Designing a minibinder against a Lysobacter phage head closure protein

An exposed beta strand poses a mixed chemical problem: its backbone offers hydrogen bonds, while its side chains place greasy and charged groups close together. The site on this target, a phage head closure protein from Lysobacter, presented such a strand to an 86-residue minibinder.

Target sequence: MSTLAPRLRHAITFEEQIEVRDSEGVVSVSWAPVYLDSETPLIDVPAEVLTGPGREFLQSGQMQSDVAARITCRWFPGGINSSWRILWDGRIFNIKGVPDTDSTGRREWRIKATAGINDGQ

Starting binder: SNKWMVDVDIKLKDGVITANLTAVRGDIVISMRIRIDIKAGEVTVTPKAESAAYKRYGRMIARAVLKHIKQKMAKKGIDLSEILPN

Modelled complex:
Amino acid sequence: MSTLAPRLRHAITFEEQIEVRDSEGVVSVSWAPVYLDSETPLIDVPAEVLTGPGREFLQSGQMQSDVAARITCRWFPGGINSSWRILWDGRIFNIKGVPDTDSTGRREWRIKATAGINDGQ
Amino acid sequence: SNKWMVDVDIKLKDGVITANLTAVRGDIVISMRIRIDIKAGEVTVTPKAESAAYKRYGRMIARAVLKHIKQKMAKKGIDLSEILPN
């Protein structure tokens, strides 16, 4: 676990939700890639994706039933919004709580994720 | 908290669609105007104010509104697929 780059063997996409309502009362909901800046979408971000229970369950002696994956990616400025979702391998994950960083605070994001609704978008 | 909520007023007149919108997420507020000239096949997006928020999020918001417009116009029998590809 010491070297980050070999662990980041998967690609994830961060999306945020956009609800559009017009003056005739028509509503549409869409999800769009999050942009780090005007030119940098968080699409196919290298990540470690670990499905199933992790060390936190072992310490408690109980399985944390709502966590479906633990996801690690390189740190980026601006933080991760807990209302975003993560796309990986045709699957949708919701973010549980506020993601942690590594001990240095600027190397990696550590994300707990729950299974989301796969509605085909 | 933390979803984008967009209110848009869409008008169609003389082959030109004009959409005035305000997008809000938390304390962030972005306003812009989208103009679609159907005959010319041109799309113009103009922010009410150039801001760091507009530069970061404006393209994303505009794309969501354009998708909304495309679907709405299709229900009215106006096909925008050549102007607004998926």

All structures and binding changes were computed, with none measured in the lab.

Initially, binder W4, V6 and V8, in the first strand, paired with the target backbone from Q17 to S23. The binder's first helix laid M60, A64, V65 and H68 over target I18 and V20, while binder R25 and K72 met acidic side chains.

1. The model suggested that K3->H + V8->H + D9->H left affinity lower than the starting design's. Binder H8 preserved the strand pairing and H9 still bonded to target S23, but loop residue H3 lost the hydrogen bond to target Q17. These modest differences did not clearly explain the decline.

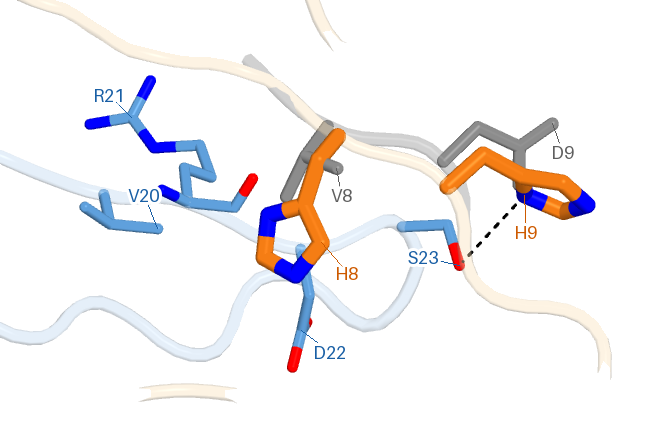
Binder V8->H + D9->H beside target V20 to S23, with old side chains gray, new ones orange and target residues blue. Here and below, any dashes link polar atoms that lie close in one sampled model; the discussion ignores those that don't recur across predictions.

2. Variant K3->A + V8->N + K67->R brought a large predicted loss in affinity. The binder could not be placed reliably, so its new contacts were unknown. Alanine lacked the reach of binder K3 toward target Q17, and asparagine generally suits strands less than valine. Binder K67 had only grazed target S30.

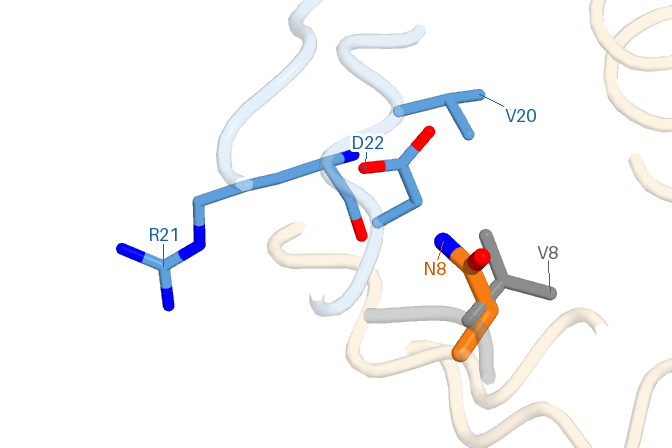
Binder V8->N, overlaid on the earlier pose, near target V20, R21 and D22.

3. Predicted binding, given R56->L + M60->V + V65->Y, dropped sharply. No dependable complex emerged. These helix positions had contacted the target's Y35 backbone, I18 and V20, respectively. Tyrosine may have been too bulky where valine met V20, though the edits were not tested separately.

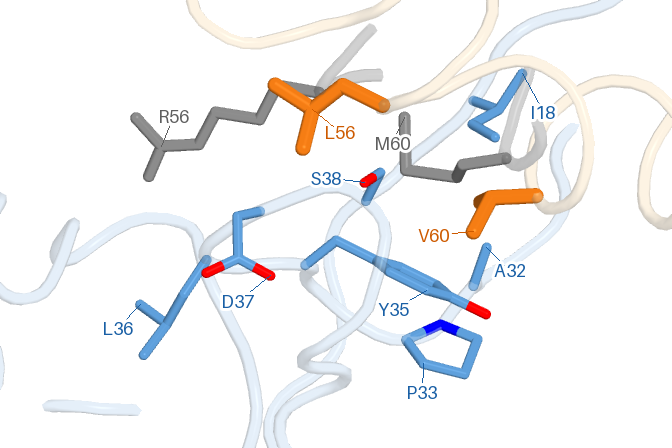
Binder M60->V + R56->L near target I18, A32 and Y35 to S38.

4. N2->L + V6->L + R59->N made modelled binding weaker. Binder L6 reached target I18 as well as V20, while L2 and N59 bonded to target S83 and S38. However, binder R56 lost its bond to target Y35, and binder M60 left target A32. The larger strand residue perhaps nudged the helix aside.

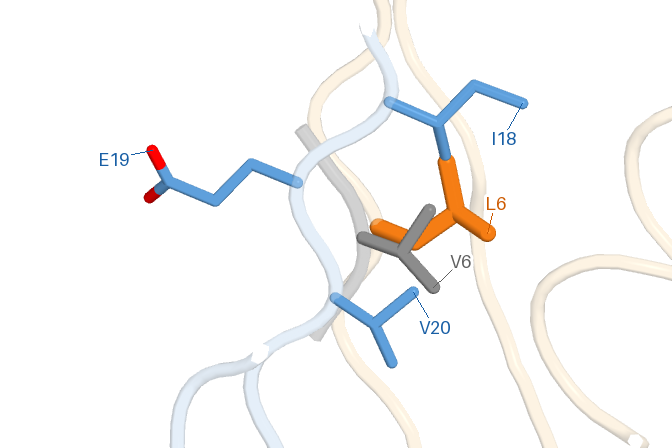
Binder V6->L beside target I18, E19 and V20.

5. The model suggested that M5->V + R56->K + M60->P left affinity about where it was. Binder position 5 switched from target E19 to R21. Binder P60 gave up target E16, I18 and A32 for Y35, while K56 lay along the target's Y35 to S38 loop, possibly compensating.

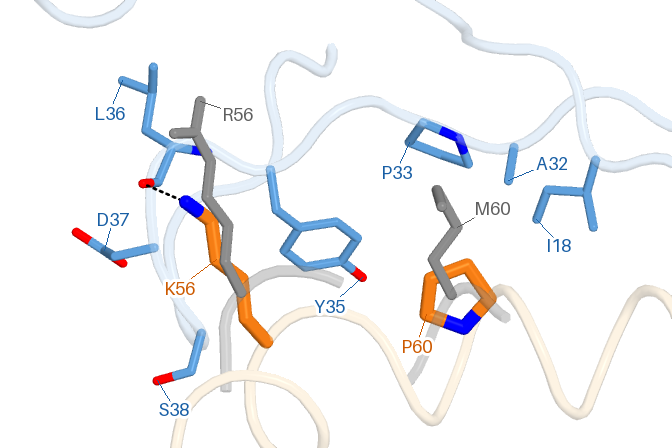
Binder R56->K + M60->P near target I18, A32 and Y35 to S38.

6. Variant V6->E + I10->L + R25->N showed a large loss in computed affinity. Its placement was uncertain. Binder V6 had rested against target V20, so a charge in that greasy spot was a plausible cause. Binder N25 also could not retain the salt bridge to target E16, whereas I10 had scarcely touched the target.

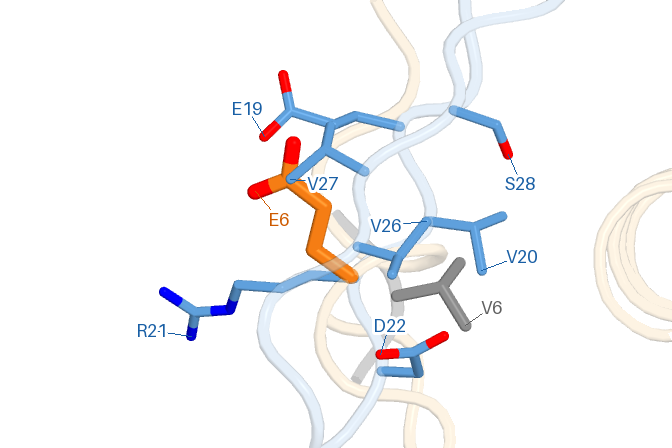
Binder V6->E, overlaid on the earlier pose, near target E19, V20 and D22.

7. Expected binding, given K3->H + R25->H + R59->Q, stayed roughly level. Binder position 3 moved its hydrogen bond from target Q17 to E19, and Q59 made no lasting contact. Binder H25, in the second strand, lost the salt bridge to target E16, suggesting that this charge pair was dispensable.

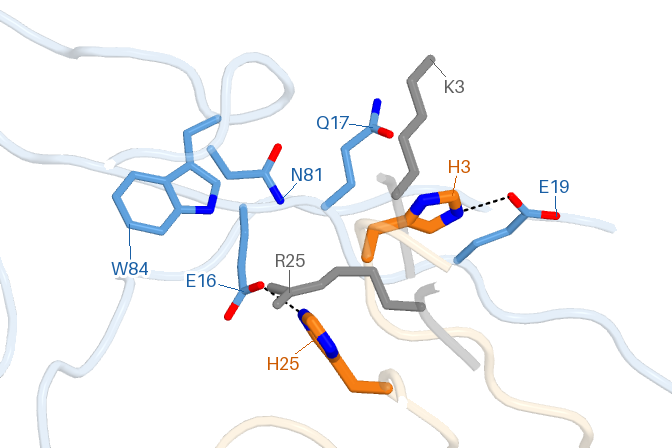
Binder K3->H + R25->H near target E16, Q17 and E19.

8. V6->L + R56->L + H68->K weakened predicted binding. Binder K68 gained a salt bridge to target D22, and L56 exchanged a hydrogen bond for contact with target D37. Binder L6 again reached target I18, but W4 lost its backbone bond to target Q17, and V65 left target V20. The added contacts apparently did not repay these losses.

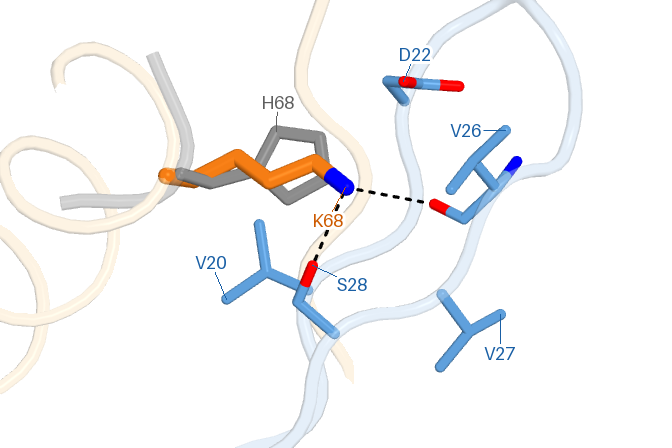
Binder H68->K among target V20, D22 and V26 to S28.

9. The model suggested that M60->L + A64->V + K72->I left affinity lower than before. Binder L60 and V64 still covered target I18, but I72 surrendered the salt bridges to target D22 and E24, and V65 slipped off target V20. Either loss may have mattered, even though binder K76 took over the pairing with E24.

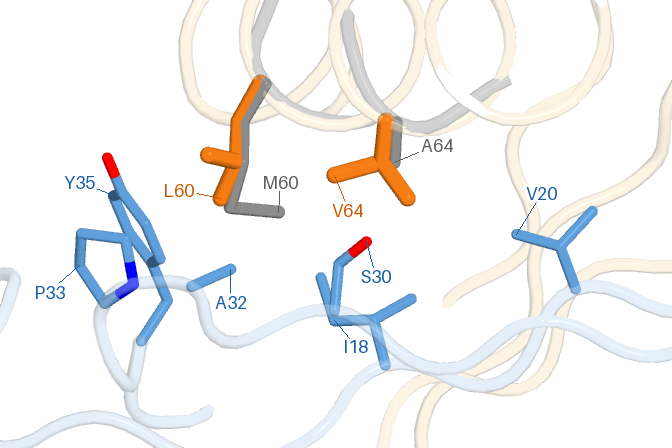
Binder M60->L + A64->V near target I18, S30 and Y35, with the old binder overlaid on the new pose.

10. Variant R56->K + M60->S + V65->K gave a large predicted loss in affinity. No trustworthy arrangement was found. Variant 5 had tolerated binder K56 and the removal of M60, so suspicion fell on charged K65 facing hydrophobic target V20, although serine could also have contributed.

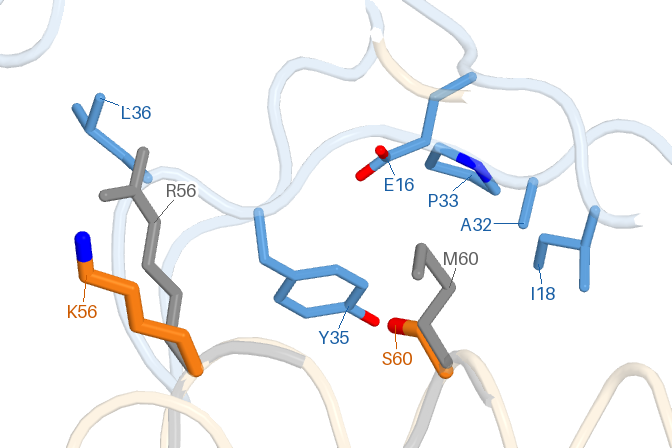
Binder M60->S + R56->K, overlaid on the earlier pose, near target I18, A32 and Y35.

11. Modelled binding, given K3->L + V8->N + K72->H, dropped. Binder L3 lost the hydrogen bond to target Q17, and H72 touched target D22 and E24 without salt bridges, again hinting that lysine suited this acidic patch. Binder N8 kept the strand pairing, so that edit alone probably did not explain variant 2.

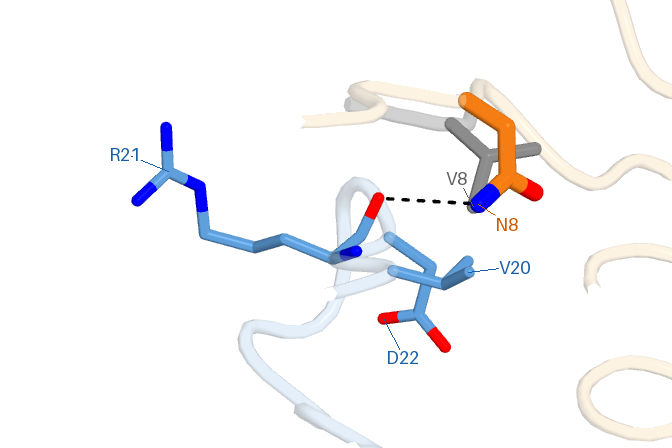
Binder V8->N beside target V20, R21 and D22.

12. V8->W + R25->K + R59->V made computed binding weaker. Binder K25 kept the salt bridge, V59 met target Y35 and S38, and W8 reached target V20. Yet binder D9, A64 and V65 lost their respective contacts with target S23, I18 and V20, as though the large ring had wedged the surfaces apart.

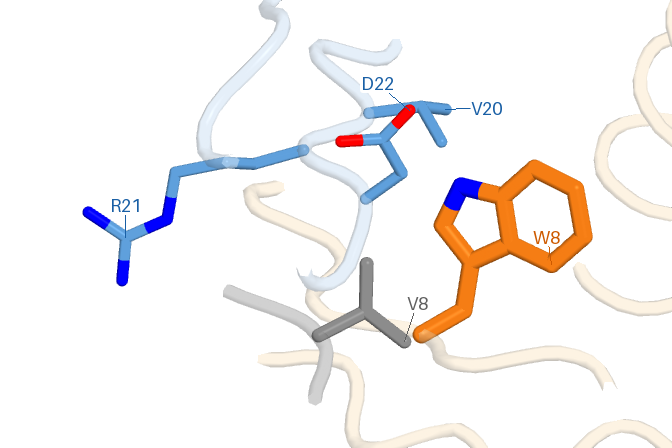
Binder V8->W beside target V20, R21 and D22.

13. The model suggested that K3->R + I30->V + R56->I left affinity higher than before. Binder R3 kept its hydrogen bond to target Q17 and added a salt bridge to E19, a plausible benefit of arginine's broad charged tip. Binder I56 traded the bond to target Y35 for packing against D37 and S38, while V30, in the third strand, made no steady target contact. All three edits were carried forward in the best design so far.

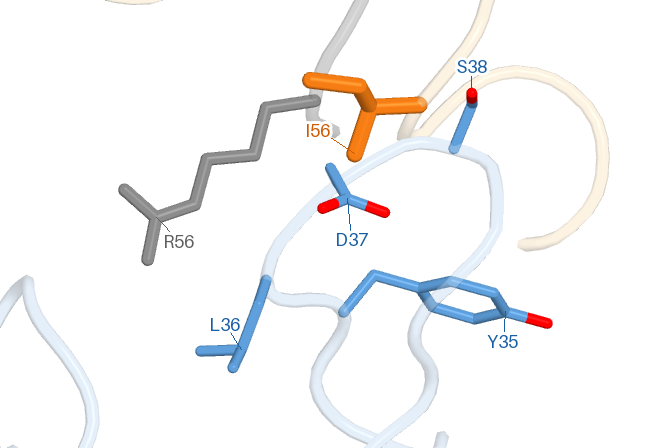
Binder R56->I beside target Y35, L36, D37 and S38.

14. Variant W4->H + V65->Y + H68->T showed a large predicted loss in affinity against the best design so far. The complex could not be modelled with confidence. Smaller residues replaced binder W4, which had covered target E16 and I18, and H68, which had bonded to target D22 and S28. Crowding by binder Y65 was again a possible contributor.

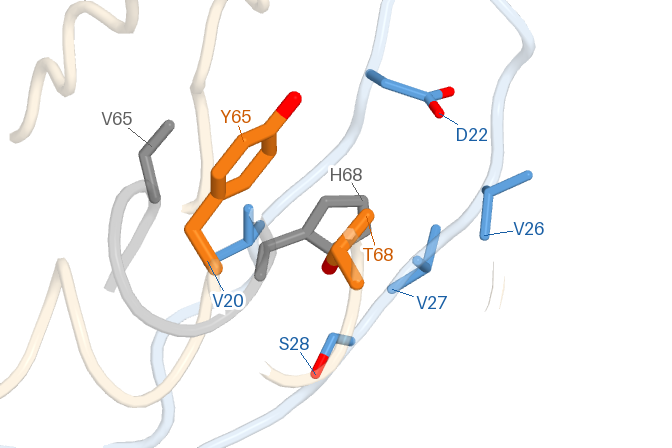
Binder H68->T + V65->Y near target V20, D22 and S28.

15. Predicted binding, given R3->H + M5->H + K55->Y, stayed about level. Binder H3 lost its polar bonds to target Q17 and E19, but H5 formed a hydrogen bond to E19, perhaps offsetting this. Binder position 55 only brushed target S38 before and after. These edits were not kept.

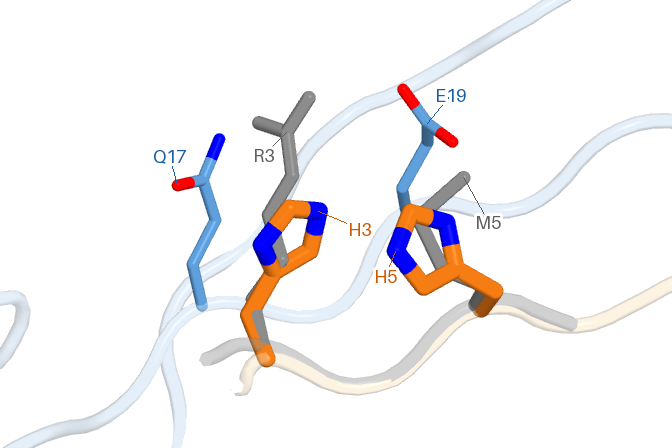
Binder R3->H + M5->H beside target Q17 and E19.

16. M5->I + Y57->H + M60->V made modelled binding stronger. Binder I5, a strand-favoring residue, lay against target R21 as well as E19. Binder V60 kept target I18 and A32 and added Y35, which binder position 57 still only skimmed. Broader packing may have helped, but no single edit could be credited, and all three were kept.

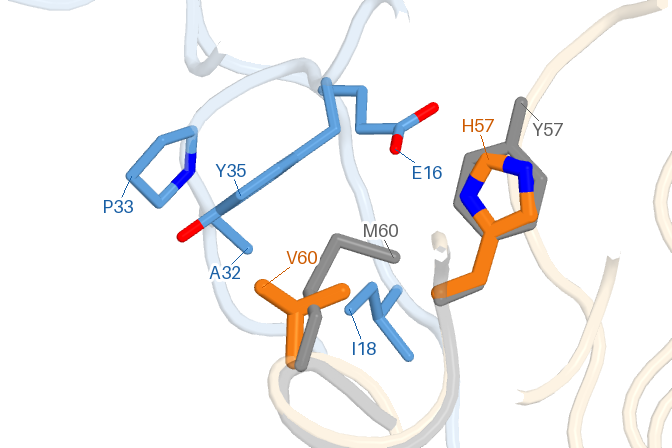
Binder M60->V + Y57->H near target I18, A32 and Y35.

Variant 16 was the best overall, predicted to bind far better than the start through a confidently modelled interface. It carried K3->R + M5->I + I30->V + R56->I + Y57->H + M60->V.

Final binder: SNRWIVDVDIKLKDGVITANLTAVRGDIVVSMRIRIDIKAGEVTVTPKAESAAYKIHGRVIARAVLKHIKQKMAKKGIDLSEILPN

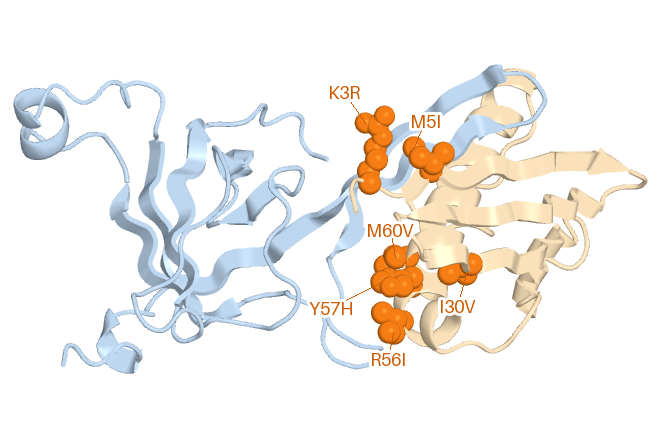
The final complex, with the target pale blue, the binder pale orange and side chains that differ from the start as orange spheres.

The predictions favored a binder that paired W4, V6 and V8 with the target strand and covered target I18 and V20 with compact hydrophobic residues, V6, V60, A64 and V65. Around this core, they favored binder R3 near target E19, H68 bonding to target D22 and S28, and positively charged K72 facing target D22 and E24. Isoleucine suited binder position 5 along the strand and position 56 against the target loop. Because edits came in groups, each preference remained an inference. On that basis, the predictions argued against bulky or polar replacements at binder positions 6, 8 and 65, and against removing the charge at 72.